# Mutating a minibinder against a CYTH domain protein

The target is a CYTH domain-containing protein from Candidatus Saccharibacteria: MKEENMAIEIEGRIPNINPEEVKAKLLAIGAKPLGFYNFRRYVFDPAIGAPHRWLRLRTDGNKTTLTFKEISNDSFSGTEEWEVEVSDFETTLKILENTGIKHRSYQENTRDEYEYHGAKLSIDHWPKLGYLLEIEVEKEEDIYEVTSKLGFKPQDVISTDFASLYRNIGIDVNKCEIMKF

The starting binder has 73 residues: SLADLPEDERLPEIGRRLREAAPPARRRVRRSPAARGLSPRERRARIYDSAARDLGLSREDIFAYLIYRNRFG

This is the structural model for those sequences.
Amino acid sequence: MKEENMAIEIEGRIPNINPEEVKAKLLAIGAKPLGFYNFRRYVFDPAIGAPHRWLRLRTDGNKTTLTFKEISNDSFSGTEEWEVEVSDFETTLKILENTGIKHRSYQENTRDEYEYHGAKLSIDHWPKLGYLLEIEVEKEEDIYEVTSKLGFKPQDVISTDFASLYRNIGIDVNKCEIMKF
Amino acid sequence: SLADLPEDERLPEIGRRLREAAPPARRRVRRSPAARGLSPRERRARIYDSAARDLGLSREDIFAYLIYRNRFG
Repeated sequence: MKEENMAIEIEGRIPNINPEEVKAKLLAIGAKPLGFYNFRRYVFDPAIGAPHRWLRLRTDGNKTTLTFKEISNDSFSGTEEWEVEVSDFETTLKILENTGIKHRSYQENTRDEYEYHGAKLSIDHWPKLGYLLEIEVEKEEDIYEVTSKLGFKPQDVISTDFASLYRNIGIDVNKCEIMKF
Repeated sequence: SLADLPEDERLPEIGRRLREAAPPARRRVRRSPAARGLSPRERRARIYDSAARDLGLSREDIFAYLIYRNRFG
């Protein structure tokens, strides 16, 4: 059992950003670039009739992770995650599929990641959605302090999930087997 | 009313109501400790239960919505 170093991650996002403008502002306020990542992933349903439990195999070409995710009856505002790093994306994919665990979707996105005074910020690009600023902080007030330094107003920050964001542009991602560039 | 909506519109409407009632930031529980009082998970559940009651949402509605919102990504 892992004793946790408790950190409540608080998320907000700003859709429809200009990535070059936001990157310039991040650098101007002294945010530290952490890297640019080309993510791709397979998502699996390991058990029939259990839509609240799924697997994700994700890579950026250098690091590959296998994650089990679960929404429990008493986890109404988030997911529980168990994650391990694995040495090879394609081999792990073959292991899972040869054991009868089949993927339901393949997805891609990019992330240009920064850190600023304990906040994590990323410029994320998702197929058909364009660019979004993702903000992760430890305290709610820090979201608005950081985003105001980037020239955003409080009402620009949303918590809308990706399924709803895609639905707003006419796409049902839960029926989509492939979401790539 | 949720029952008056087409099936494919119910989950997005639940999400819309929850977002309007709650702050735009959401909490994620990782490495969830319960060192004192309620765990972050338990506190979050109580916040959602309270907001859901005010919005006419059942626990089942919220659970279905959380599944809908989190299976992509």

The target site combines strands bearing W54, I71, R104, Q107 and W126, a loop from S72 to G78, and a loop and helix spanning S159 to R167. Below, residues belong to the binder unless identified as the target's. All structures and outcomes here are computed predictions, plausible but untested by experiment.

1. Predicted binding under Y68W is greatly improved. The starting design has no reliable placement on the target, whereas W68, in helix 3, lies against target A163 and S164 and makes a backbone hydrogen bond to target N174. The larger ring probably covers this small-residue surface better. This variant becomes the incumbent, the best design so far.

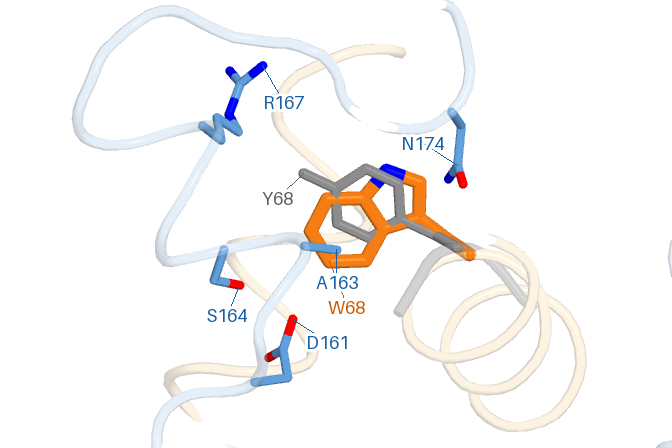
Y68W beside target A163, S164 and N174, with the old side chain gray, the new one orange and target residues blue. In every panel, a dashed line is a polar contact in that particular model; the text counts only contacts that most of the models share.

2. With R19F+P40A+A45R+G73I introduced, predicted affinity falls, and the incumbent stays. The terminal I73 adds packing against target R41 and W126, but F19 in helix 1 gives up arginine's salt bridge to target D161. Losing that charge pair may outweigh the gain, though no mutation is isolated.

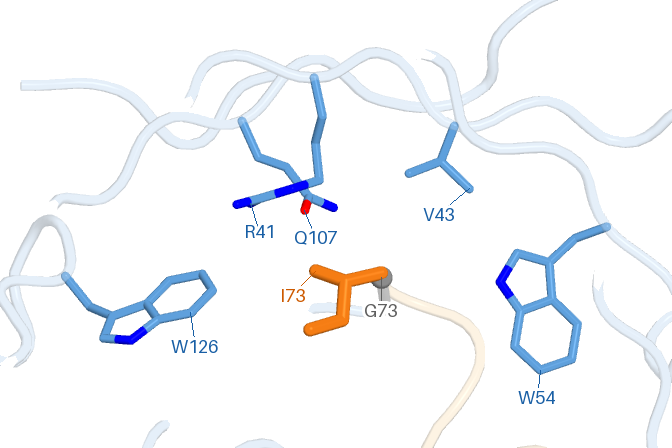
G73I near target R41, W54 and W126.

3. For E9L+A45M+I62V+F63L, the computed result is a loss relative to the incumbent. M45 in helix 2 reaches more of the target's loop. In helix 3, however, F63 spans target H52, I71, S72 and N73, while leucine keeps only the last, suggesting that this patch suits a broad ring.

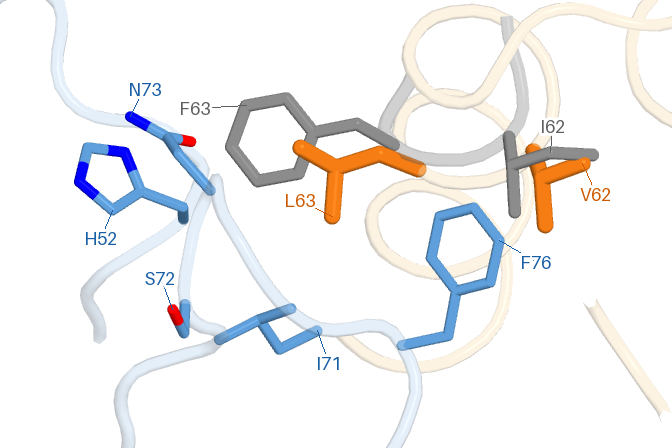
F63L and I62V with target H52, I71, N73 and F76.

4. Modelled binding under R41H+Y65H+R71Q+F72N is severely impaired, and no dependable pose remains. In the incumbent, R41 and R71 pair with target E80 and D45 respectively, Y65 hydrogen-bonds to target D161, and F72 rests on target W126 and V173. Removing so many likely anchors together hides which matters most.

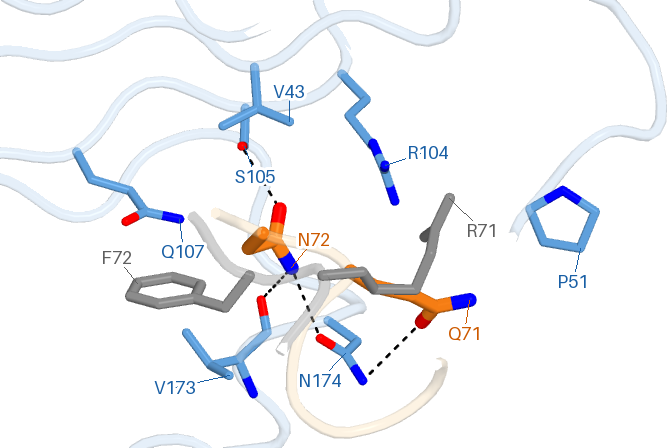
F72N and R71Q among target P51, R104, Q107 and V173.

5. With R26E+E60A+F63E+R71A, expected affinity drops sharply and the binder shifts. E26 turns a salt bridge with target E140 into a meeting of like charges, E63 sheds most of the ring's packing, and A71 cannot pair with target D45. Any of these could contribute.

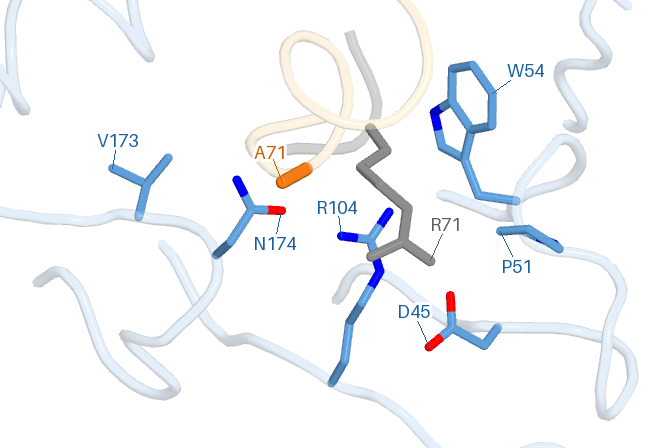
R71A with target D45, P51, W54 and R104.

6. For E9T+Y65L, the prediction is a large loss against the incumbent. Position 9 only grazes target R167 before and after, while L65 lacks the hydrogen bond that tyrosine makes to target D161, and the pose moves. That makes the helix 3 mutation the likelier cause.

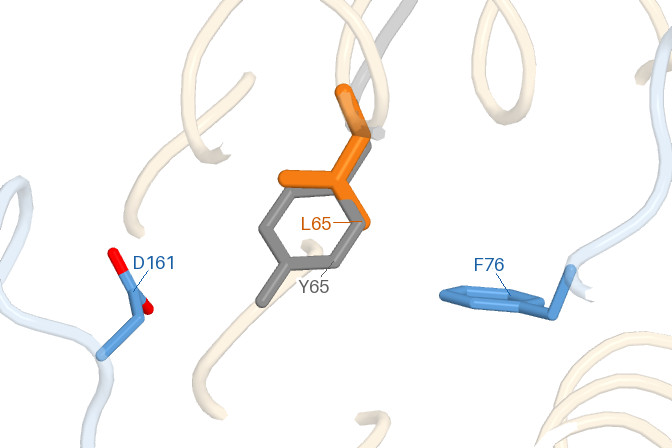
Y65L with target F76 and D161.

7. Binding under D49N+R71K is predicted to be much weaker. K71 retains the salt bridge to target D45 but no longer packs against target P51 or N174, and N49 leaves target F76 as the binder repositions. Charge alone may be insufficient at position 71, although D49N could share responsibility.

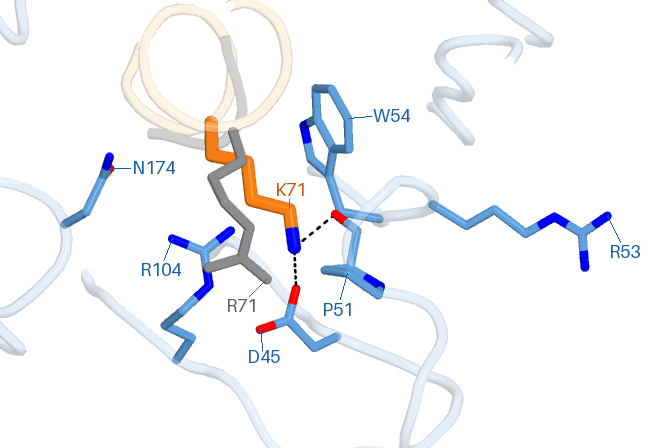
R71K beside target D45, P51, W54 and N174.

8. With R44E+F63Y+R69Y+F72L in place, computed affinity falls steeply. E44 loses a hydrogen bond to the backbone of target S77, and L72 no longer reaches target W126. The pose shifts and Y65 also loses its bond to target D161, so the damage looks distributed. The incumbent still carries only Y68W.

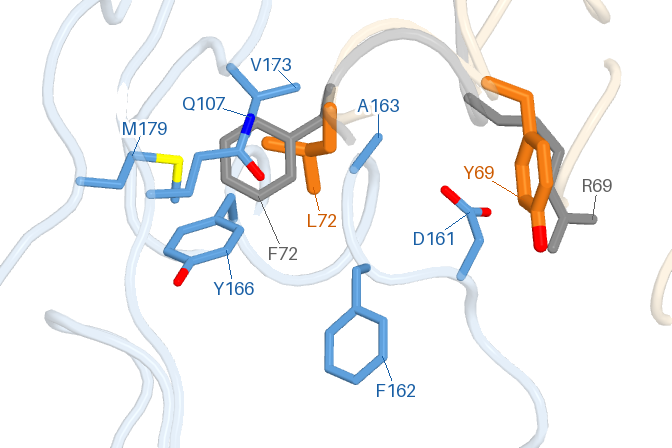
F72L and R69Y near target Q107, D161 and V173.

9. For Y48R+I67V+N70D+G73I, the result is a predicted gain, and all four mutations are carried forward. R48 trades packing on target F76 for a hydrogen bond to its backbone, V67 adds contact with target I71, D70 bonds to target T79, and I73 meets target W126. The new polar contacts plausibly help. G73I also appears in the losing step 2, so it does not guarantee a gain.

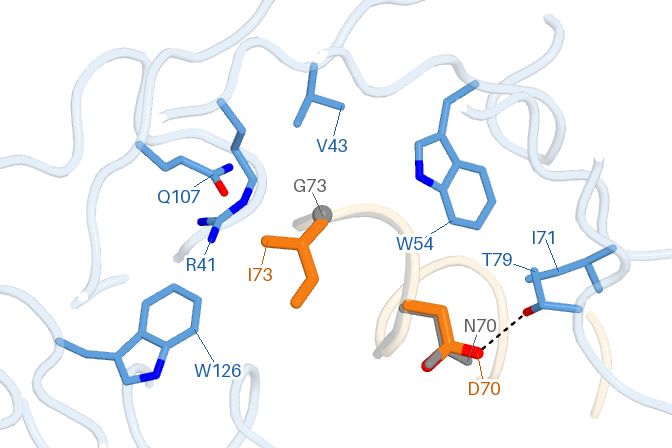
G73I and N70D with target W54, T79 and W126.

10. Modelled binding under R26L+R59M+E60D+F63M is impaired relative to the new incumbent. L26 forfeits the salt bridge to target E140, M59 replaces a hydrogen bond to the backbone of target D74 with packing, and M63 loses target H52. Nonpolar contact apparently does not repay these losses.

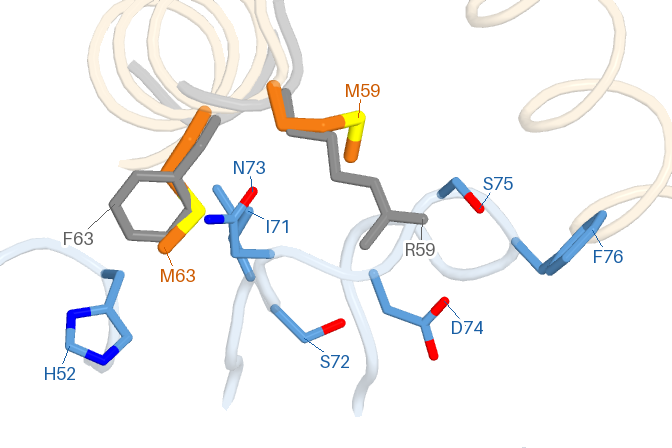
F63M and R59M along target H52, I71, N73 and D74.

11. With E9D+D49Q introduced, predicted affinity rises, and both mutations join the incumbent. In helix 1, D9 forms a salt bridge with target R167, which glutamate merely brushes; the shorter side chain may position its carboxylate better. Q49 stays against target F76, R48 now packs there too, and R41 gains a bond to the backbone of target G78. Either mutation could be responsible.

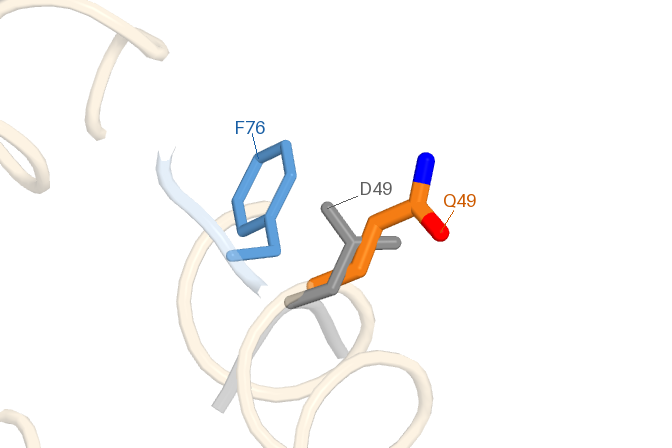
D49Q beside target F76.

12. For D9E+L66N, the computed outcome is a loss. Restoring glutamate breaks the salt bridge to target R167, consistent with a preference for aspartate. N66 keeps contact with target I71 and adds a bond to the backbone of target S75, but placing an amide against isoleucine may carry its own cost.

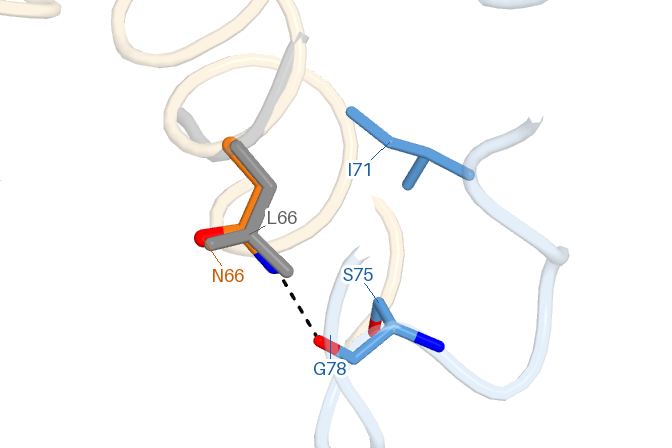
L66N with target I71, S75 and G78.

13. Predicted binding under R19N+V67F is badly impaired, leaving no trustworthy placement. Asparagine cannot reproduce the salt bridge from R19 to target D161, and phenylalanine may be too bulky where valine fits against target P51, H52 and I71. Without a pose, both explanations remain conjecture.

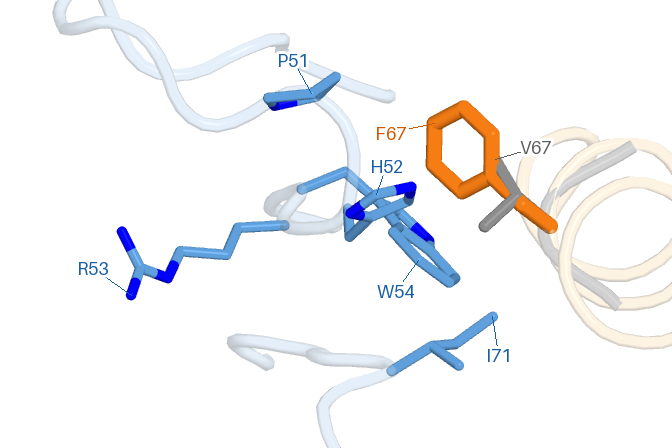
V67F near target P51, H52 and I71.

14. With S39D+R69F, expected affinity falls far below the incumbent's. Loop position 39 has no persistent target contact in either form, and position 69 stays against target D161. Removing a positive charge beside that acid may hurt, but the direct contacts do not explain so large a drop.

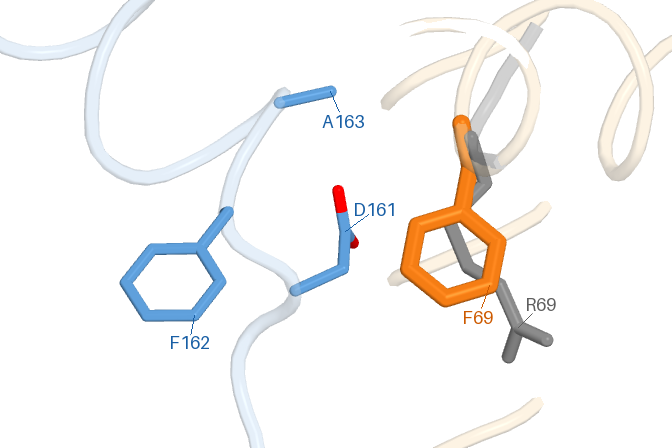
R69F beside target D161, F162 and A163.

15. For G37Q+R48W+L66D+F72M, the prediction is a large loss, and the incumbent stands. W48 abandons target F76, and D66 sets a charge against the hydrophobic target I71. M72 still finds nonpolar partners, but the binder shifts and R26 loses its salt bridge to target E140. Positions 48 and 66 are plausible causes, though neither is tested alone.

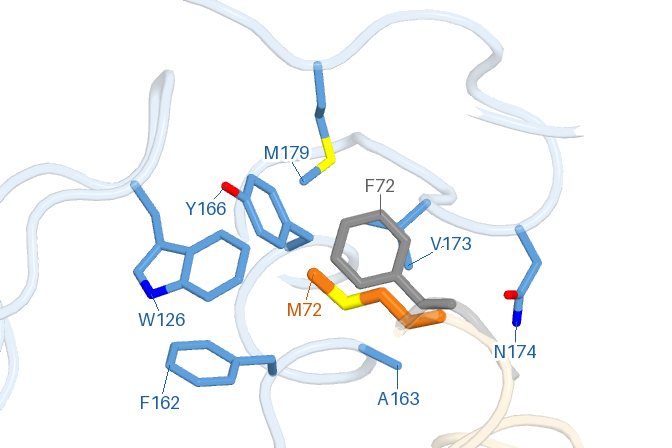
F72M among target W126, F162, Y166, V173 and M179.

The best design overall comes from step 11. It carries E9D+Y48R+D49Q+I67V+Y68W+N70D+G73I and is predicted to bind far better than the start, with a confidently modelled interface: SLADLPEDDRLPEIGRRLREAAPPARRRVRRSPAARGLSPRERRARIRQSAARDLGLSREDIFAYLVWRDRFI

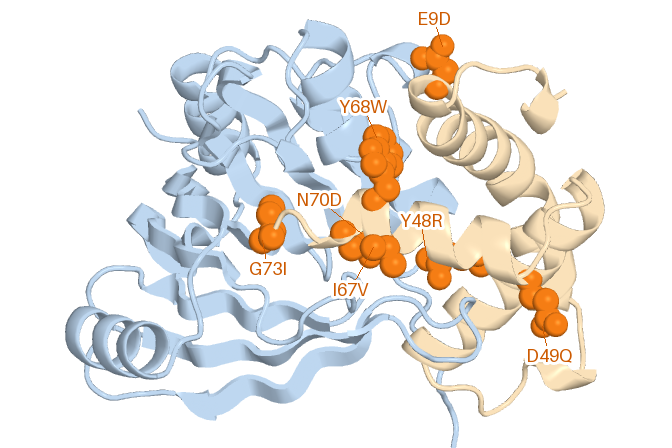
The final complex, with the target pale blue, the binder pale orange and side chains that differ from the start as orange spheres.

The predictions favor an interface built around helix 3 and the tail. Tryptophan at 68, against target A163 and S164, has the clearest support; the other preferences are inferred from grouped mutations. They include phenylalanine at 63 and 72 for broad packing, aliphatic residues at 66 and 67 against target I71, tyrosine at 65 to bond with target D161, and arginine at 71 to combine packing with a salt bridge to target D45.

Around that core, the models favor complementary charges: D9, R19, R26 and R41 opposite target R167, D161, E140 and E80 respectively. They also favor keeping R48 and Q49 against target F76. They argue against neutralizing or reversing those charges, shrinking the aromatic anchors, putting polar groups at 66 and, more tentatively, introducing bulky rings at 67 or 69.